User: A proline sits in a strand of my target, a gammaproteobacterial protein of the gamma-glutamylcyclotransferase family, at the site facing an 88-residue minibinder.

Target: MTSTVLTFFYGGLINQRMLDRLGVNPTHREKAVLSGYGLTISPYVNLKREQLGTVFGQIMSVSHDELTKIYQQLKVKYLPQAVSVADSNGQQVAALCYIAPHMDRGIAEYDHVWMLLEAAQQNGFPGWYLELIQSFMPPQGTK

Starting binder: SETFKDGDVTVTISPDNSRIEIKITDPNDAAIIEEMKNVKDWELSIRKGNQEDVSKGSYTVVLEIKDGKSIHTVYDKDDNKLDEIEIK

Computed backbone of the complex, before any changes:
Amino acid sequence: MTSTVLTFFYGGLINQRMLDRLGVNPTHREKAVLSGYGLTISPYVNLKREQLGTVFGQIMSVSHDELTKIYQQLKVKYLPQAVSVADSNGQQVAALCYIAPHMDRGIAEYDHVWMLLEAAQQNGFPGWYLELIQSFMPPQGTK
Amino acid sequence: SETFKDGDVTVTISPDNSRIEIKITDPNDAAIIEEMKNVKDWELSIRKGNQEDVSKGSYTVVLEIKDGKSIHTVYDKDDNKLDEIEIK
Repeated sequence: MTSTVLTFFYGGLINQRMLDRLGVNPTHREKAVLSGYGLTISPYVNLKREQLGTVFGQIMSVSHDELTKIYQQLKVKYLPQAVSVADSNGQQVAALCYIAPHMDRGIAEYDHVWMLLEAAQQNGFPGWYLELIQSFMPPQGTK
Repeated sequence: SETFKDGDVTVTISPDNSRIEIKITDPNDAAIIEEMKNVKDWELSIRKGNQEDVSKGSYTVVLEIKDGKSIHTVYDKDDNKLDEIEIK
């Protein structure tokens, strides 16, 4: 491991179970908030520019090899952007943020939404944000 | 500073993490990143400007944290500043 980069994660990787499953071991991890974006899950997590939007997640110090492991195997292309996030102390810090420039609209998988919702609850994210995450759950009784 | 590549994107991060530079060599990815910033003047400028410059060269986006302010700056392949926007 030659270096780590600070990366803002807003999807399933903020759940410890997903980090364990993928073998990702951050050297630093804390809650963070990204302003000016909105969360979507359609079918995978993504961000859109949204002037008054807020995204809750975590910043993590991870290696480039770990970033490659995370994103290279996905069916949708995510590209790194530079974002400014508020860390757990409210200080603005620079971080990478992987956003998919193109994503065909679809219905989220229950387990993907649940993993994020569980982590959001454990991190104490606001109730309205939990409701937003839950709104992406697939319809009950899709028979 | 540290530099690594992720496909056609090169990322450079300053030692104190106050500056992140992203160099993009695929013009489709560059146009997409401009759209994701939702800066209509940038989008209009890129689409109506010199397509040859964007399609032939790197496109660099820089984020800097200075005095608690976040500044995004965009450069063309010849390091000419195309735009600069303070976030917040």

How does the binder sit there?

Model: All structures and binding effects here are computed, not measured, and may be mistaken. That proline is the target's Pro80. The binder's strands lie across it and the nearby Val5, Ala82, Ala94 and Leu96, while its polar residues reach target Lys77 and Tyr98 at the rim.

User: Taking the starting binder as the baseline, where does the I33L mutant land?

Model: On par, by prediction. Neither side chain at this position in the binder's first helix holds a steady contact. Binder Ile32 and Val39 settle against target Leu79 and Arg49, respectively, without evident benefit. The baseline stays.

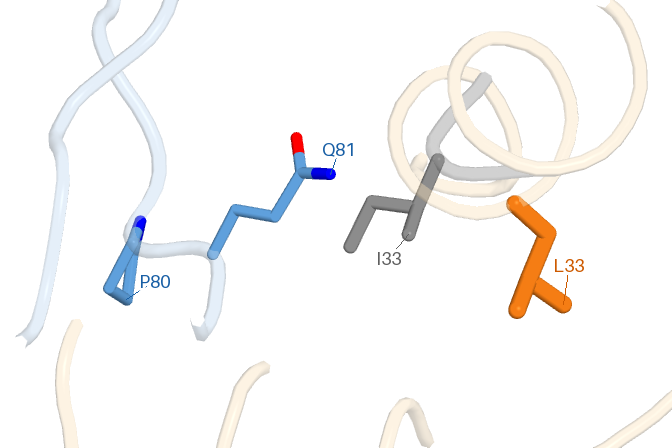
I33L near target Pro80 and Gln81, with the old side chain gray, the new one orange and target residues blue. Throughout, dashed lines are the polar contacts of just the one model drawn; the text follows the consensus of the predictions, so the two can differ.

User: Does I22V together with M36F reduce affinity?

Model: Yes, predicted affinity decreases. Ile22, on the binder's third strand, rests on target Gln81 and Ala82, whereas the shorter valine only grazes them and Pro80. Helix position 36 makes no lasting contact either way, and binder Asp29 loses its salt bridge to target Lys77. Looser packing may be responsible, but the substitutions can't be separated.

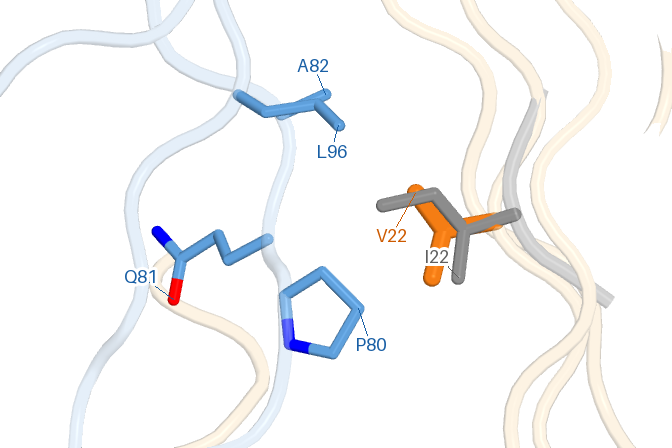
I22V beside target Pro80, Gln81, Ala82 and Leu96.

User: Is binding lower or higher after I20F?

Model: Much lower, as modelled. Ile20, also on the third strand, nestles against target Ala82, Ala94, Ala95 and Leu96. With phenylalanine, the binder has no reliable placement. A rigid ring is probably too bulky for this close fit.

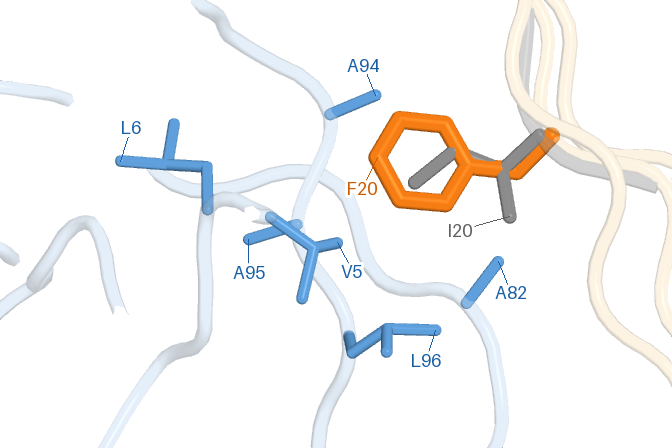
I20F among target Val5, Ala82, Ala94, Ala95 and Leu96.

User: Would swapping the baseline for L63E improve our hit?

Model: No, it's a predicted setback. Leu63, on the binder's fourth strand, covers target Ala82, Val83, Ser84 and Ala94. Glutamate keeps only Ala82 and Val83, and its charge is likely a poor match for this mostly nonpolar patch.

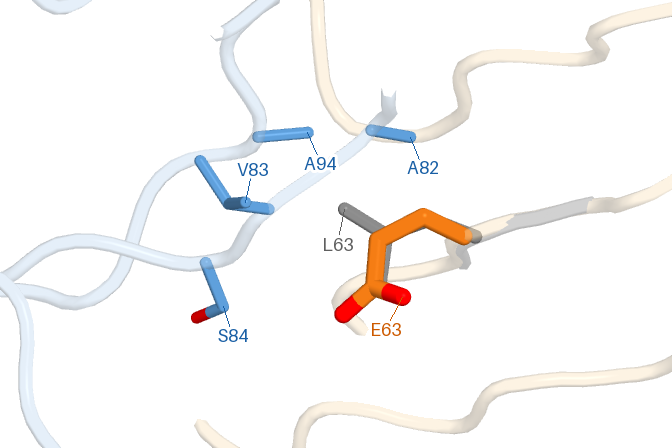
L63E facing target Ala82, Val83, Ser84 and Ala94.

User: Any binding penalty from F4V?

Model: Yes, a large one is predicted. Phe4, on the binder's first strand, spans target Val5, His64 and Leu96, and the valine mutant can't be placed with confidence. Valine is hydrophobic too, but presumably too short to bridge those residues.

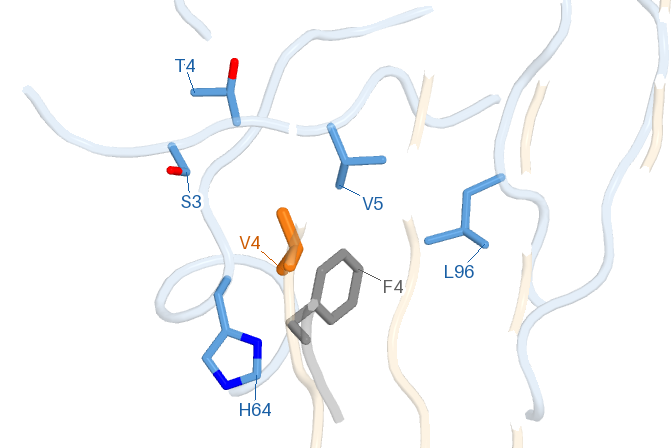
F4V near target Val5, His64 and Leu96.

User: Where does N17D land relative to the baseline?

Model: Far below it in the predictions. Asn17, in a binder loop, hydrogen-bonds to the backbone of target Ala94, while the aspartate mutant yields no dependable pose. Aspartate has nearly the same shape, but it is charged and lacks the amide's hydrogen-bond donor, either of which could spoil that pairing.

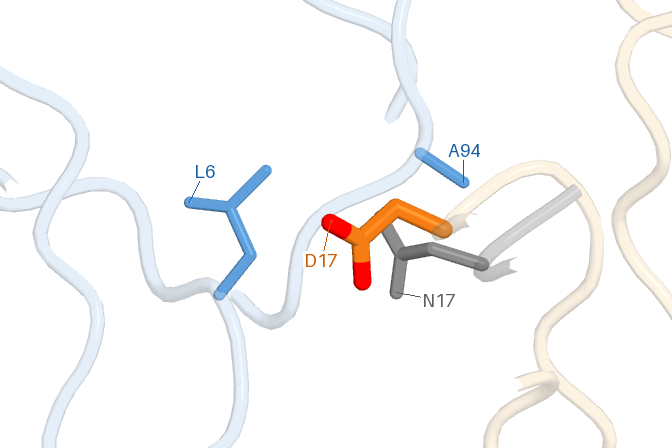
N17D beside target Leu6 and Ala94.

User: Does L63F reduce affinity?

Model: Yes, computed affinity falls sharply. Leucine's fit over target Ala82, Val83, Ser84 and Ala94 gives way to an uncertain placement of the binder. Taken with L63E, this suggests the patch needs a side chain that is both nonpolar and about leucine's size and shape.

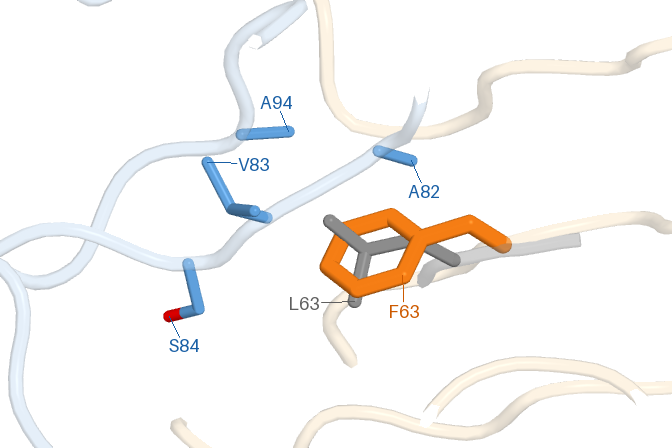
L63F with target Ala82, Val83, Ser84 and Ala94.

User: Is binding lower or higher after I32F?

Model: It's predicted to be lower. Ile32, in the binder's first helix, has no steady partner in the baseline, while phenylalanine leans on target Leu79. The contacts don't explain the decline, and an added contact need not make a better design.

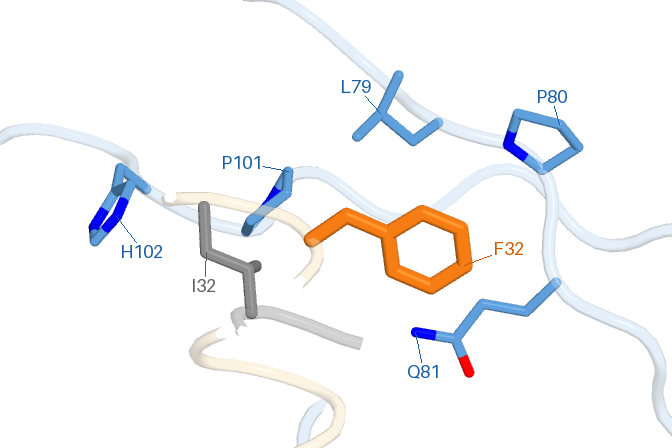
I32F near target Leu79, Pro80, Gln81 and Pro101.

User: Would I32V combined with I65P improve our hit?

Model: No, a major setback is expected. Binder Ile32 has no firm contact to lose, but Ile65, on the fourth strand, lies against target Val93 and Ala94. The mutant's pose is unresolved. Proline lacks a backbone NH and often disrupts strands, making it the likelier cause, though neither substitution is tested alone.

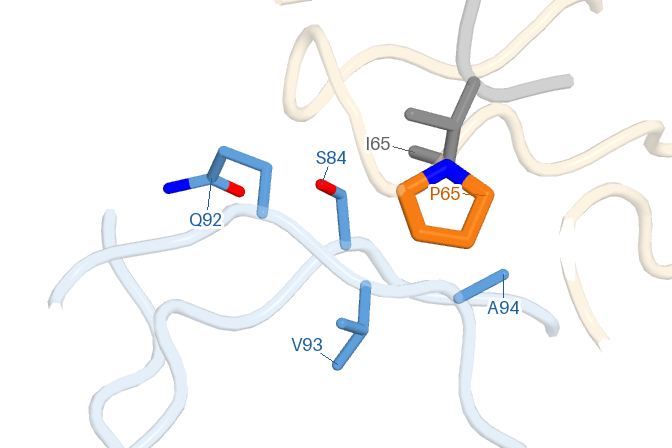
I65P, laid onto the earlier design's pose, by target Ser84, Gln92, Val93 and Ala94.

User: Any binding penalty from V39M?

Model: None; it's a predicted bonus, and this mutant becomes the baseline. Val39, in a binder loop, has no steady contact, while the longer methionine just brushes target Arg49. Binder Ile32 gains target Leu79, and binder Ile22 slips off target Ala82. These small shifts don't clearly account for the gain.

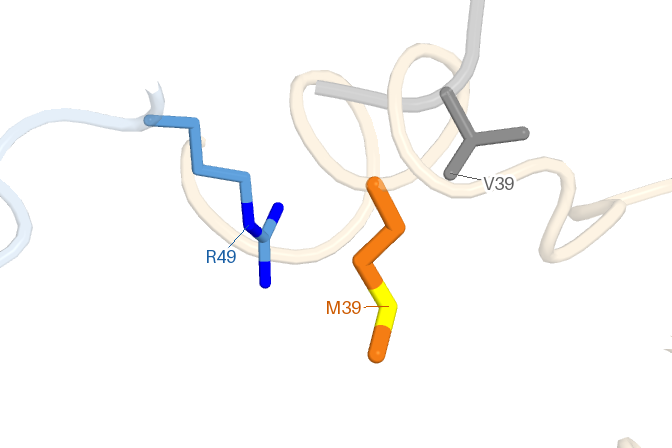
V39M near target Arg49, with the old binder laid onto the new pose.

User: Where does E35K land against that baseline?

Model: Far below it, by prediction. Glu35, in the binder's first helix, forms a salt bridge with target Arg49, hydrogen-bonds to Gln81 and rests against Gln81 and Pro101. Lysine lies along target Leu79 and Pro101 but loses the polar links, and its charge may be repelled by Arg49. Added packing by binder Ile22 on target Ala82 and binder Glu34 on target His102 doesn't compensate.

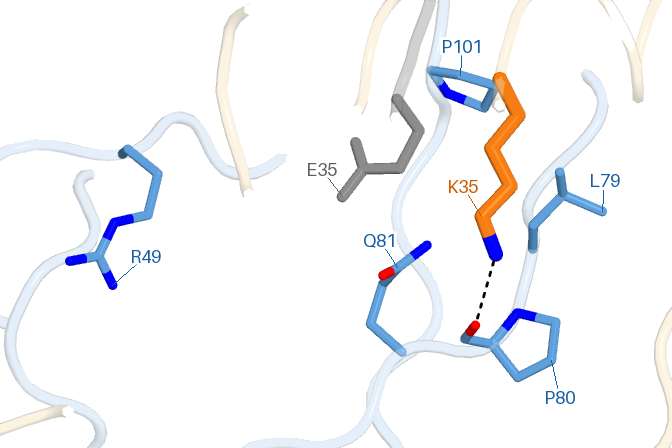
E35K among target Arg49, Leu79, Gln81 and Pro101.

User: Does K40S reduce affinity?

Model: No, predicted affinity holds steady. Lys40, in a binder loop, has no regular partner, and serine only skims target Tyr37 and Gln81. Binder Glu2 and Ile32 lose their packing on target Ser3 and Leu79, respectively, at no apparent cost. The baseline keeps Lys40.

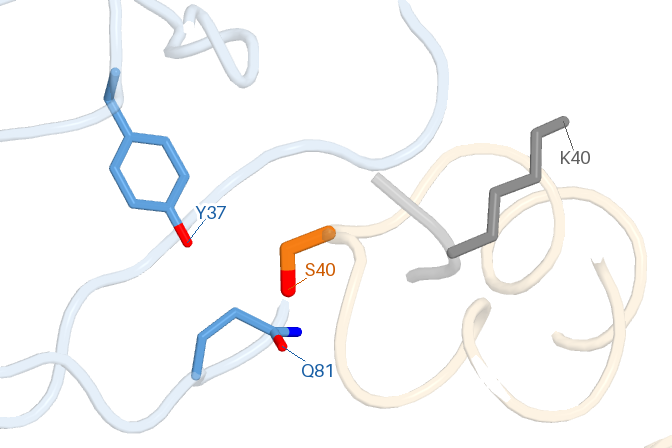
K40S near target Tyr37 and Gln81, with the old binder laid onto the new pose.

User: Is binding lower or higher with V9K and K40S together?

Model: Higher, as modelled, and both carry forward. Val9, on the binder's second strand, hardly reaches target Pro80. Lysine lies along Leu79 and Pro80 and hydrogen-bonds to the Pro80 backbone, while binder Ser40 merely brushes target Arg49.

Elsewhere, binder Ala31 and Ile65 gain target Lys77 and Gln92, while binder Val11 and Ile32 let go of target Pro80 and Leu79. Since K40S alone is neutral, V9K probably supplies the gain, with a long carbon chain for packing and an amino tip for the hydrogen bond.

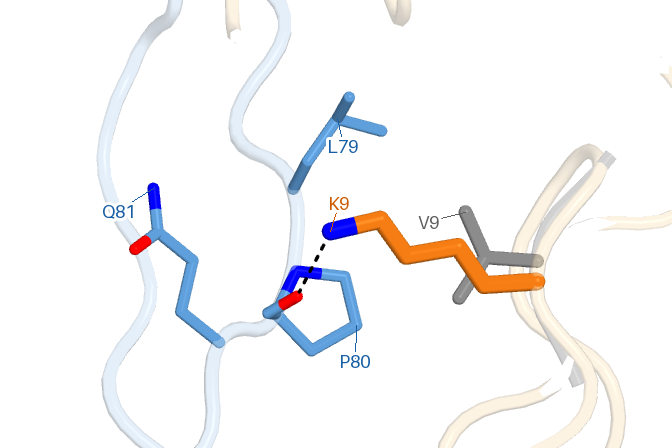
V9K beside target Leu79, Pro80 and Gln81.

User: Would swapping that baseline for A31L improve our hit?

Model: Yes, it's a predicted improvement and becomes the baseline. Ala31, in the binder's first helix, touches target Lys77, and leucine keeps that contact while extending to Pro101. Binder Asp6 also gains a salt bridge to Lys77. The larger side chain plausibly fills space between the lysine's carbon chain and the proline ring.

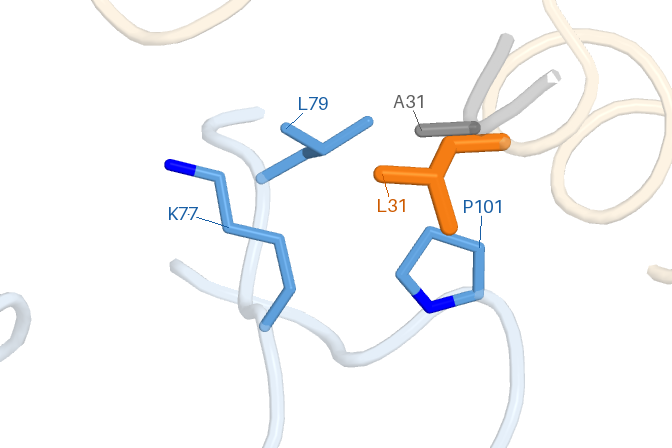
A31L with target Lys77, Leu79 and Pro101.

User: Any binding penalty from E35D?

Model: Yes, a penalty is predicted. In this baseline, binder Glu35 hydrogen-bonds to target Gln81 and lies against it and Pro101. Aspartate still bonds to Gln81, now through the backbone too, but trades packing on Gln81 for Leu79. Binder Val11, Leu31 and Asn38 also pick up target Pro80, Leu79 and Tyr37, respectively, so the contacts give no simple explanation. Alongside E35K, it suggests that glutamate's length matters as well as its charge.

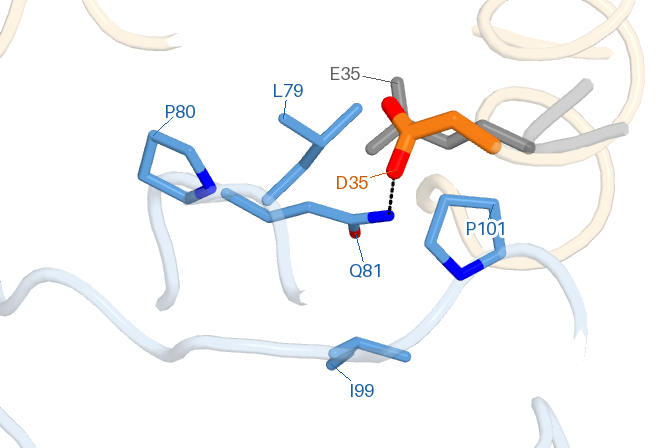
E35D near target Leu79, Pro80, Gln81 and Pro101.

User: Where does D6S land relative to the baseline?

Model: Far below it, as computed. Asp6, on the binder's first strand, forms a salt bridge with target Lys77, hydrogen-bonds to Tyr98 and touches Pro80. Serine retains only Pro80. Binder Leu31 also loses target Lys77, and binder Glu35 loses target Gln81, so the carboxylate may help hold this whole rim in place.

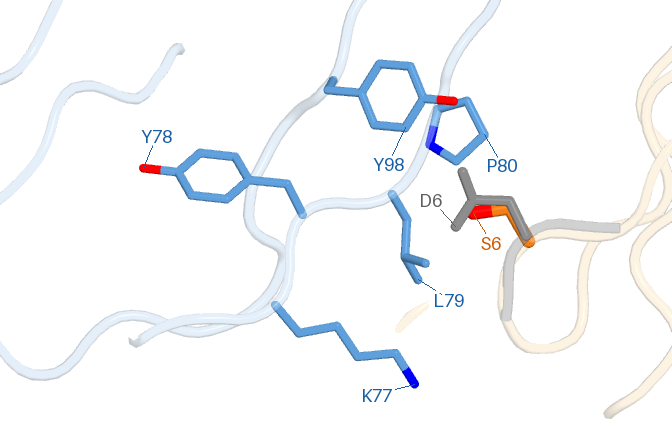
D6S among target Lys77, Pro80 and Tyr98.

User: Which design comes out best overall?

Model: The one carrying V9K, A31L, V39M and K40S. It is predicted to bind far better than the start, with a confidently modelled interface.

Final binder: SETFKDGDKTVTISPDNSRIEIKITDPNDALIIEEMKNMSDWELSIRKGNQEDVSKGSYTVVLEIKDGKSIHTVYDKDDNKLDEIEIK

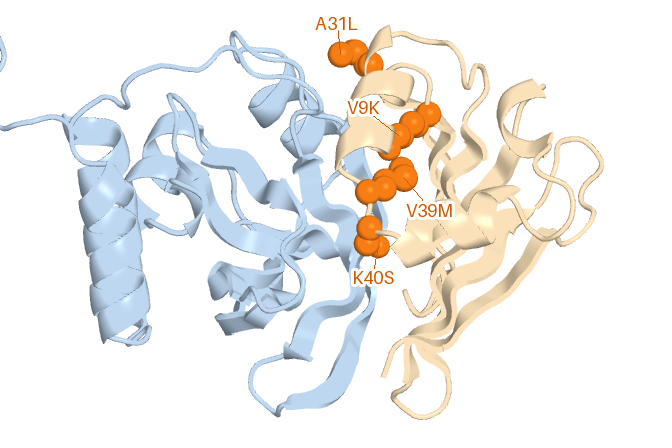
The final complex, with the target pale blue, the binder pale orange and side chains that differ from the start as orange spheres.

User: What does this target want from a binder?

Model: The predictions favor closely fitted nonpolar side chains over the target's strands: binder Phe4 on His64 and Leu96, and binder Ile20 and Leu63 over the patch around Ala82 and Ala94. Binder Ile22 and Ile65 extend that surface, though their evidence comes only from paired substitutions.

Around that core, they favor an amide at binder position 17 for the target's Ala94 backbone, aspartate at 6 for Lys77 and Tyr98, and glutamate at 35 for Gln81. Longer side chains appear to help at the edges, with binder Lys9 along target Leu79 and Pro80, binder Leu31 between target Lys77 and Pro101, and, for less clear reasons, binder Met39. Binder positions 33 and 40 tolerate the changes tried.

They disfavor phenylalanine at binder positions 20, 32 or 63, a negative charge at 17 or 63, a small side chain at 4, removing the acid at 6, shortening or reversing the charge of Glu35, and probably proline at 65.